User: A tryptophan sits between two phenylalanines at this site on the DUF72 domain-containing protein from Staphylococcus hominis. I have a 94-residue minibinder against it.

Target sequence: VKTYASHFPIVELDASYYAIQPERNIIKWINETPNRFQFVVKIHQALTLHADYRDYAESRDILFKQFKEMINPLKEHNKLAMVLVQFPPWFDCNVQNINYILYVRKQLTDIPMSIEFRHQSWFDNQYKE

Starting binder: RITAEILRVLRLSKDVVLVLVRVTYDDGGKTEDTNRNVLYDKSAADSDDPDPDSDDDDGASVTLRFTRNGKTFTLRVVFDPDTGRPLAVEVFLN

Folding the sequences together gives this model.
């Protein structure tokens, strides 16, 4: 492997979409990667409404807390590039869904996030400003 | 051969703006694009964020790094800290 041809590689962690990962896994991945390696962490599926949060936690707030605790070691080691928030195809542009985005933003305060939409309504040209 | 284009600016609240960006990669024979959305939250006062501003940041800057087709890209959007309006967008290969 050509070490000095490498850059600051970045990888998407999709495992977090399916389950809150135990701390030992996070620490392992931190230790197995170069110092400047970065992770994009996909938010848990129930927090983007792909699944019922009740299958995973007593409340959404608790699930967000668990997710934040999972990613905190990455943040402390400067290896958290961002959290990927990908919504399901039916998540259309309306007031209720906008309010949910604001709720997610509040739960993940000070954490960089990228939001991905799959419903065409978000991309309509009617609202250029 | 990589460009970024702002498709839409959504003000979600007084303090939160979402900018929808299309990133286009053109290798001379194929054109591919992807959507990367940038969220600016002026209530977070993130100008002192430990993310490096690289000395040329004239406003509040939000940077996303992402991987596509084995290549790493950086998307940067500069926001007016008072209004939350995007002032500039750029993308480059790392």
């Amino acid at each position: 492997v050509k070490t000095y041809a490498s850059h600051f590689p970045i990888v998407e962690l999709d495992a977090s979409y399916y389950a809150i990962q135990p701390e030992r896994n996070i620490i392992k991945w931190i230790n197995e990667t170069p110092n400047r390696f970065q992770f994009v962490v996909k938010i848990h599926q129930a927090l983007t409404l792909h699944a019922d949060y009740r299958d995973y936690a007593e409340s959404r707030d608790i699930l967000f807390k668990q997710f934040k605790e999972m990613i905190n070691p990455l943040k402390e080691h400067n290896k958290l590039a961002m959290v990927l928030v990908q919504f399901p195809p039916w998540f259309d542009c309306n007031v209720q869904n906008i309010n949910y985005i604001l709720y997610v933003r509040k739960q993940l305060t000070d954490i960089p996030m990228s939001i991905e939409f799959r419903h065409q309504s978000w991309f309509d040209n009617q609202y250029k400003e | 051969r990589i460009t970024a284009e702002i498709l839409r600016v959504l003000r979600l609240s007084k303090d939160v703006v979402l900018v929808l960006v299309r990133v286009t990669y053109d290798d001379g024979g194929k054109t591919e694009d992807t959507n990367r959305n940038v969220l600016y939250d002026k209530s977070a006062a993130d100008s002192d964020d430990p993310d490096p501003d690289s000395d040329d940041d004239d406003g509040a800057s939000v940077t996303l790094r992402f991987t596509r087709n084995g290549k790493t890209f950086t998307l940067r959007v500069v926001f007016d800290p008072d209004t939350g309006r995007p002032l500039a967008v750029e993308v480059f290969l790392n």

How do they meet?

Expert: Binder L7, L10, L18 and L20 cover that aromatic cluster, target F117, W122 and F123. Binder L12 rests against a target helix at I98, I101 and L102, while the third binder strand passes target I115 and R105. All structures and outcomes here are computed, so experiments could disagree. Each round compares binder replacements with the template, the best design so far.

User: What happens to binding with D46A+R65I+T72S+R85E? T72 lies against target I10, R65 grazes the surface around it, and the others have no steady contact.

Expert: It is predicted to stay put, so the template stands. I65 settles on target I10 while S72 loosens from it, possibly an even trade.

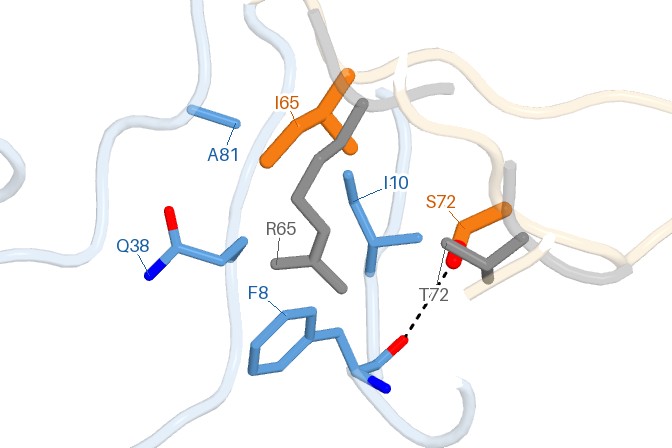
R65I and T72S near target F8, I10, Q38 and A81, with old side chains gray, new ones orange and target residues blue. Here and below, any dashes link polar atoms that lie close in one sampled model; the text counts only contacts that most of the models share.

User: Rank R11P+A44D+T72S against the template. R11 has no steady partner, A44 brushes target R105, and T72 touches target I10.

Expert: The variant is predicted to bind more strongly and becomes the template. D44 forms a salt bridge with target R105, despite nearby D110, and S72 still touches I10. Binder N37 adds backbone pairing with target I115, and L39 reaches M113 and I115. The charge pair and closer strand may both help.

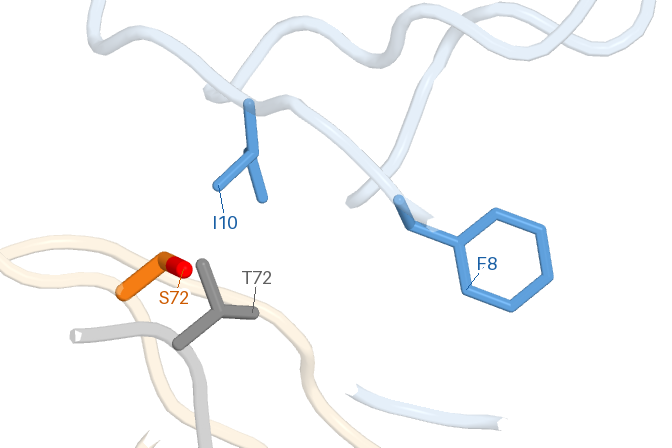
T72S beside target F8 and I10.

User: Imagine L7T+S13A+L39K. L7 touches target F123, S13 touches L102, and L39 lies across R105, M113 and I115. How would affinity compare?

Expert: Predicted affinity is far lower, with no reliable pose to inspect. Lysine would put positive charge beside target R105 and nonpolar side chains, a plausible but unisolated cause.

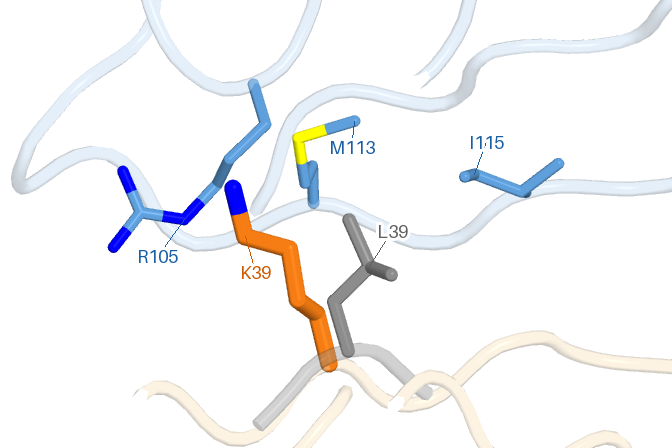
L39K overlaid on the template's pose, near target R105, M113 and I115.

User: Is L20F+N35F+R36Q+R65W a gain or a loss? L20 touches target W122 and F123, N35 touches F123, R36 salt-bridges E116, and R65 skims the I10 area.

Expert: A predicted loss. F20 adds target F117, F35 keeps F123, and W65 meets I10, Q38 and A81, but Q36 gives up the salt bridge. The added aromatic bulk may fit poorly, though the contacts single out no cause.

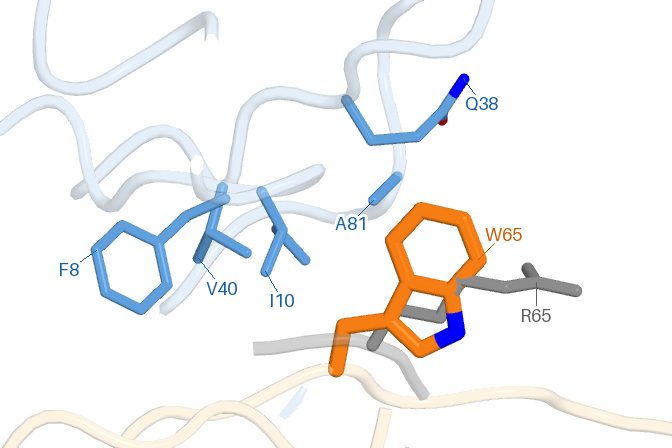
R65W among target F8, I10, Q38, V40 and A81.

User: Any benefit from R36N+N37K+F66W+F92L? R36 pairs with target E116, while N37 hydrogen-bonds to S114 and I115 and touches F117. F66 grazes the I10 area, and F92 has no steady contact.

Expert: None, it is a predicted liability. The salt bridge goes, and W66 and L92 add little. K37 keeps the backbone pairing but loses the other hydrogen bonds, stretching along target I115, E116, F117 and F123. Lysine may be too long and charged here.

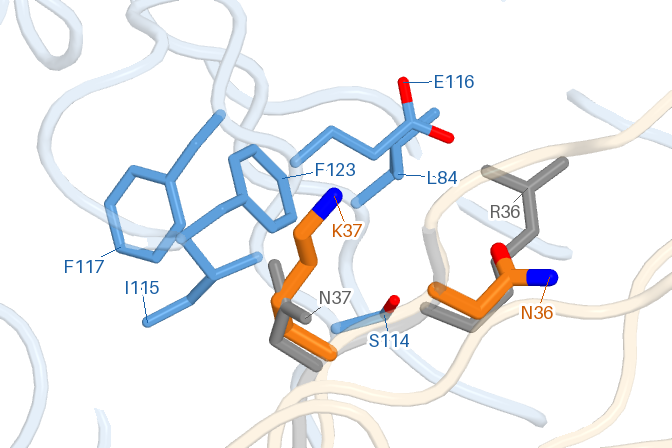
N37K and R36N near target S114, I115, E116, F117 and F123.

User: What happens with R36Q+N37S+R65I+T67F? R36 and N37 hold those same contacts, R65 grazes target I10 and M82, and T67 rests on I10.

Expert: Predicted binding rises sharply, making this the template. The pose shifts. F67 spreads over target I10, V11, E12 and V40, and I65 covers I10 and M82. S37 hydrogen-bonds to the I115 backbone and touches F117, while the E116 salt bridge and L39's contact with M113 disappear. Covering the nonpolar strand surface probably outweighs those losses, though no replacement earns sole credit.

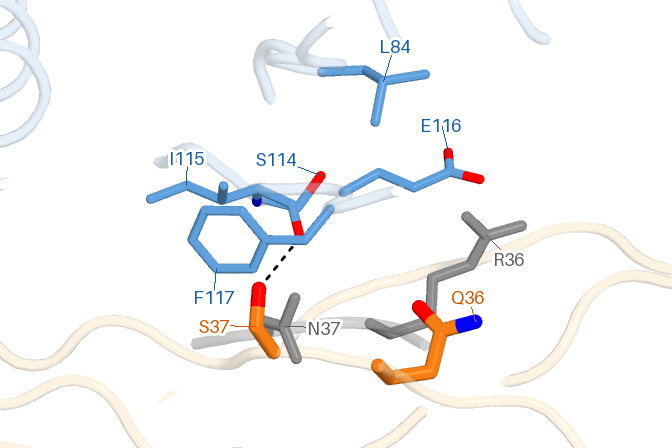
N37S and R36Q near target S114, I115, E116 and F117.

User: Rank L12D+F67L against the template. L12 sits on target I98, I101 and L102, and F67 on I10, V11, E12 and V40.

Expert: The template is predicted to bind far more strongly. L67 keeps the same partners, but D12 only brushes I98. The pose moves, and binder R8, S13 and D41 each lose an interaction. A charge on that hydrophobic helix face is the likelier problem.

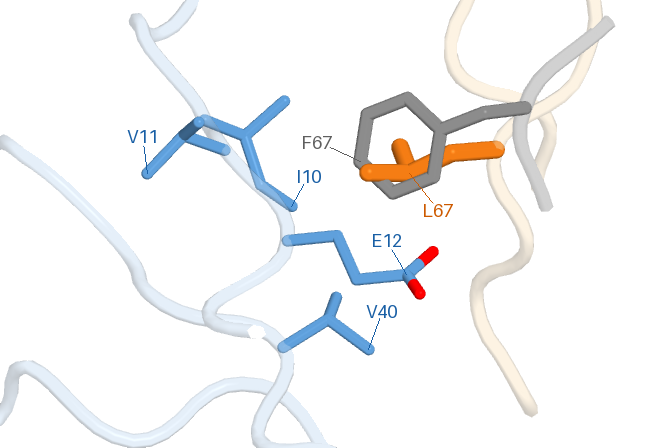
F67L against target I10, V11, E12 and V40.

User: Imagine L12M+L18S+Q36R+N94E. L12 covers that helix, L18 touches target F117 and W122, Q36 grazes F123, and the N94 backbone hydrogen-bonds to H7. How would affinity compare?

Expert: It is predicted to be much lower, and no dependable pose emerges. Serine would leave the aromatic cluster less covered, and methionine may fit the helix differently, but both explanations are inferences.

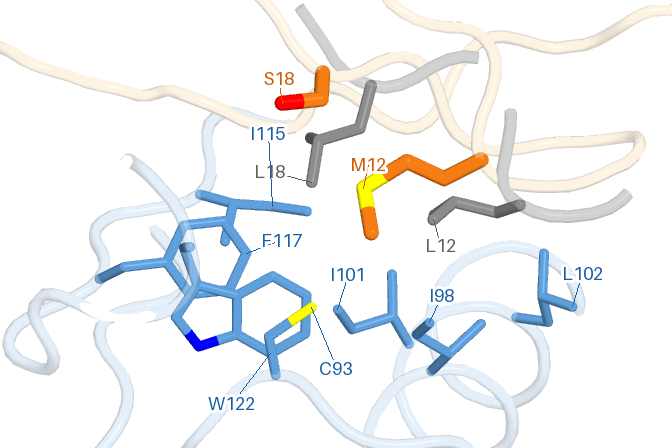
L12M and L18S overlaid on the template's pose, near target I98, I101, L102, F117 and W122.

User: Gain or loss for L7M+L20F+D41N+L93I? L7 touches target F123, L20 the whole aromatic cluster, D41 salt-bridges R105, and L93 brushes H7.

Expert: A predicted wash, leaving the template in place. F20 keeps the cluster covered, M7 and I93 have no steady contact, and N41 only grazes R105. Binder D44 may make the lost salt bridge dispensable.

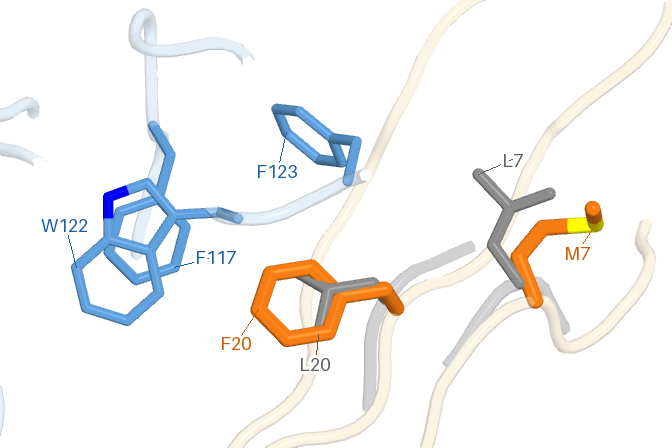
L20F and L7M beside target F117, W122 and F123.

User: Any benefit from L12N+D44N+F67L? L12 lies on the target helix, D44 pairs with R105, and F67 covers the I10 patch.

Expert: No, a large predicted liability. N12 touches target I98 and L102 but misses I101, N44 loses the salt bridge, and L67 keeps its partners. Binder L18 and S37 also slip off target W122 and F117, respectively. A polar position 12 again looks suspect, although F67L accompanies it both times.

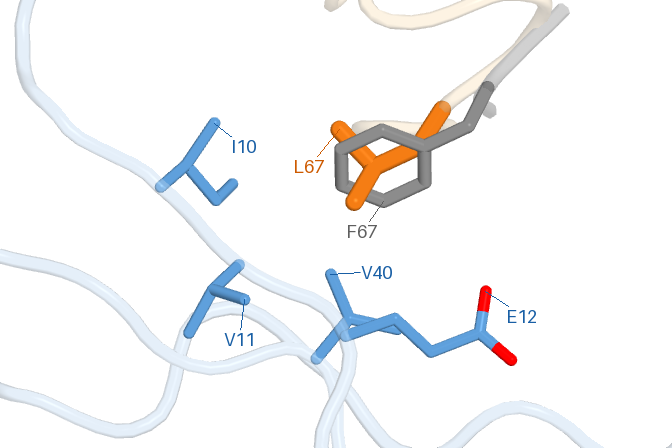
F67L with target I10, V11, E12 and V40.

User: What happens with L64A+D82E? L64 presses on target M82 and S114, while binder D82 has no steady contact.

Expert: Predicted binding goes up, and this becomes the template. A64 only skims its old partners, binder E82 stays clear, and I65 gains target V40. The smaller side chain may let the strand settle closer.

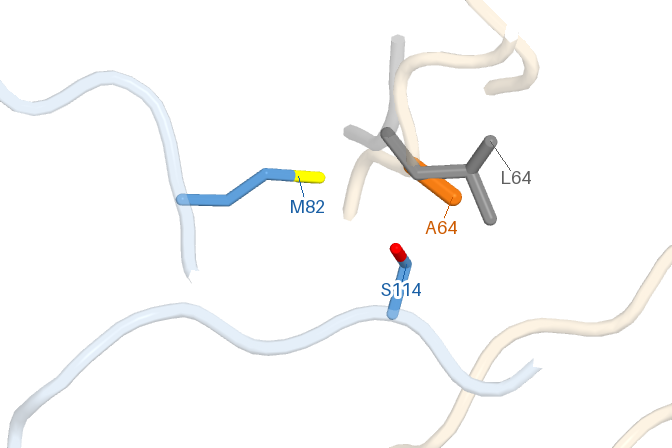
L64A near target M82 and S114.

User: Rank R8V+L39I+D44L against the template. R8 hydrogen-bonds to the backbone of target S121 and W122, L39 touches R105 and I115, and D44 pairs with R105.

Expert: The template is predicted to be stronger. V8 touches target F123, I39 adds M113, and L44 meets T109. However, R8's hydrogen bonds vanish, as do the salt bridges from both D44 and D41. The new nonpolar contacts probably cannot repay that.

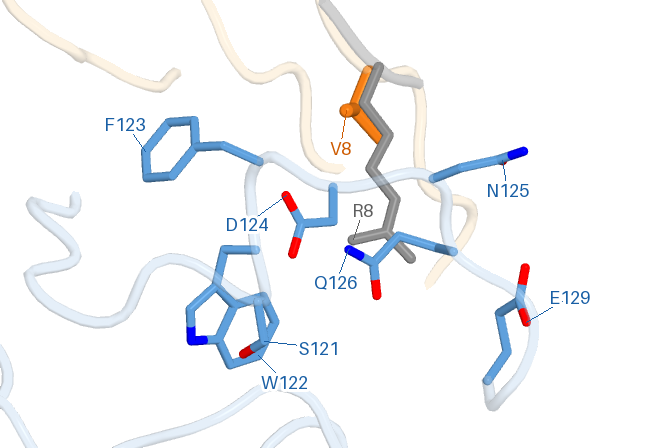
R8V near target S121, W122, F123 and D124.

User: Imagine D46A+F73Y, where neither old residue touches the target steadily. How would affinity compare?

Expert: Predicted affinity is roughly unchanged, and the template stays. Neither new residue engages the target, which probably explains it.

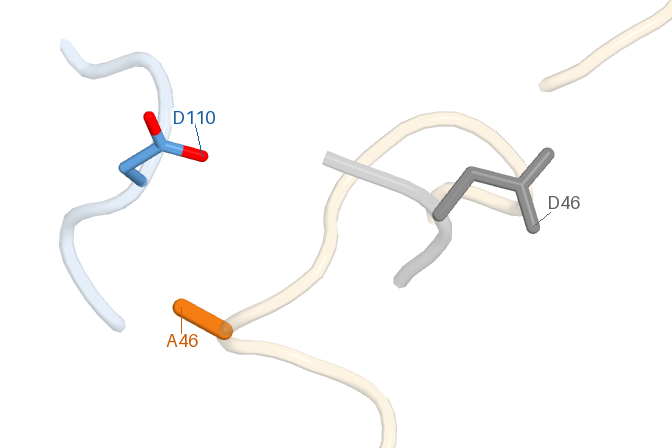
D46A near target D110, with the old binder overlaid on the new pose.

User: Gain or loss for L39Y+F66Y? L39 rests on target R105 and I115, and F66 grazes E116.

Expert: A large predicted loss. Y39 hydrogen-bonds to target R105 and touches M113 but leaves I115. Y66 meets L84 and E116 and bonds to the I115 backbone, while binder Q36 bonds to E116. These added contacts don't explain the drop, though crowding or burying hydroxyl groups might.

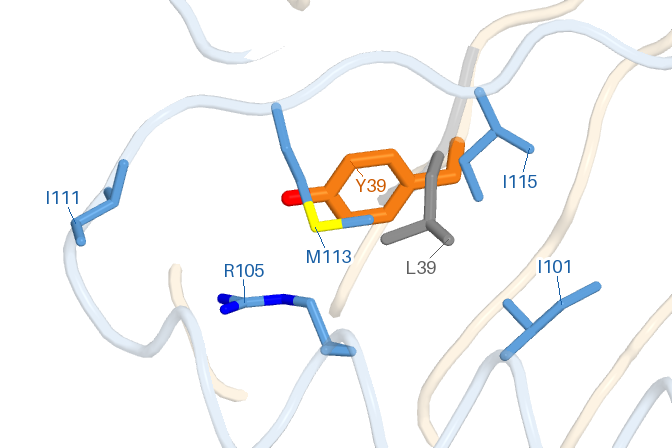
L39Y among target I101, R105, M113 and I115.

User: Any benefit from N35D+D48N+A64G? N35 touches target F123, D48 has no steady partner, and A64 skims M82 and S114.

Expert: None, predicted binding weakens. The contacts hardly change, so they offer no explanation. Charge beside target F123 could be costly, or glycine could loosen the binder strand.

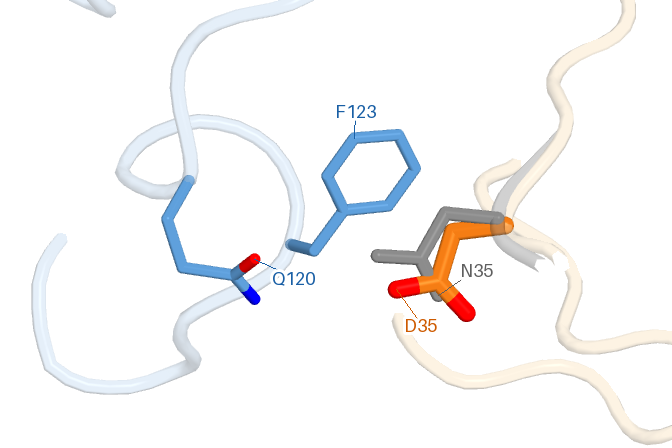
N35D near target Q120 and F123.

User: What happens with Q36L+D44S+D48V? Q36 grazes target E116 and F123, D44 salt-bridges R105 near D110, and D48 has no steady contact.

Expert: Predicted binding holds level, and so the template stays. L36 brushes target F123 and V48 stays clear. S44 hydrogen-bonds to R105, perhaps offsetting the lost bridge while avoiding repulsion from D110.

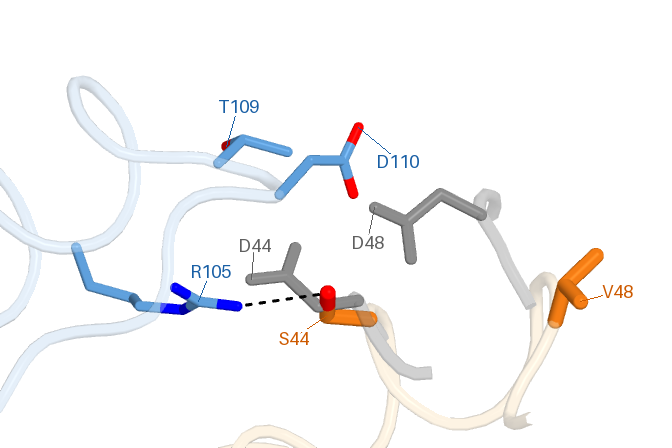
D44S and D48V near target R105, T109 and D110.

User: Rank R8N+S13P+L18F against the template. R8 bonds to the target backbone at S121 and W122, S13 touches L102, and L18 touches F117 and W122.

Expert: The template is far ahead in predicted binding, and the variant has no trustworthy pose. Asparagine may fall short of the target backbone, proline may distort the binder strand, and phenylalanine may crowd the cluster.

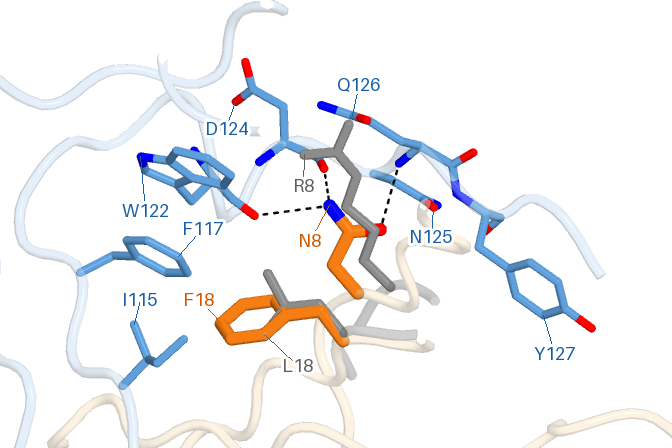
R8N and L18F near target F117, W122, D124 and N125.

User: Imagine D46A+D49A+D80N, all at positions without steady target contact. How would affinity compare?

Expert: It is predicted to be comparable, so nothing carries forward. The new residues also stay clear, suggesting these charges matter little to the interface.

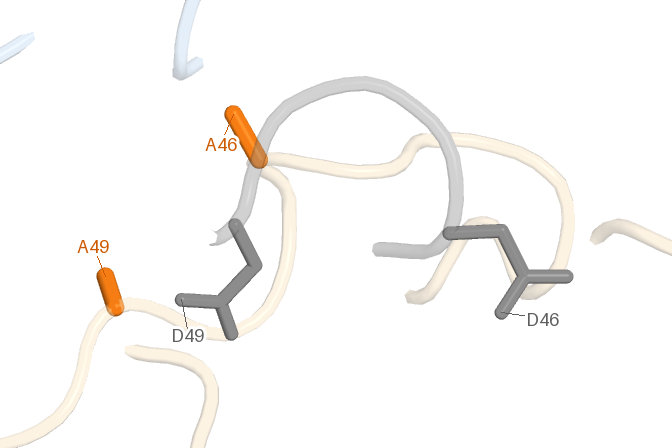
D46A and D49A, with the old binder overlaid on the new pose and no target residue close enough to draw.

User: Which design is best overall?

Expert: The one carrying R11P+R36Q+N37S+A44D+L64A+R65I+T67F+T72S+D82E. It has a confidently modelled interface and far stronger predicted binding than the start.

Final binder: RITAEILRVLPLSKDVVLVLVRVTYDDGGKTEDTNQSVLYDKSDADSDDPDPDSDDDDGASVTAIFFRNGKSFTLRVVFDPETGRPLAVEVFLN

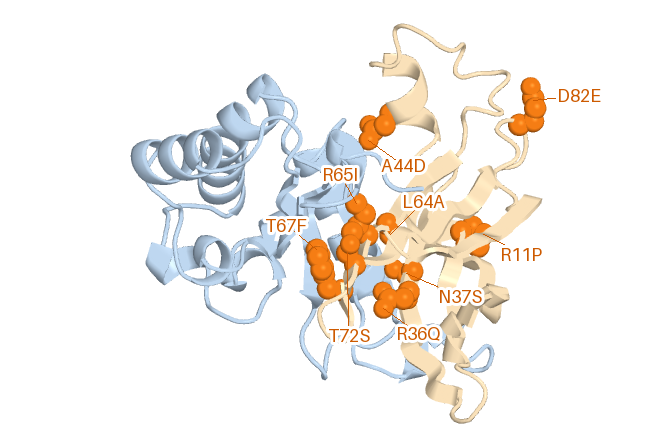
The final complex, with the target pale blue, the binder pale orange and side chains changed from the start as orange spheres.

User: What does this target want from a binder?

Expert: The predictions favor nonpolar cover on three target patches. Binder L12, supported by S13 and V16, covers the helix at I98, I101 and L102. Binder L10, L18 and L20 cover the cluster of F117, W122 and F123, with phenylalanine tolerated at 20. Binder I65 and F67 cover the strand surface around I10 and V40, with a small alanine at 64.

Around those patches, they favor binder R8 and S37 bonding to the target backbone, and a compact hydrophobic residue at 39. Target R105 is well served by aspartates at binder 41 and 44, though either can give way to a suitable polar residue.

They disfavor polar side chains at binder 12 and 18, lysine or tyrosine at 39, and losing R8's hydrogen bonds together with both R105 salt bridges. These warnings come from combined replacements, so individual blame remains uncertain.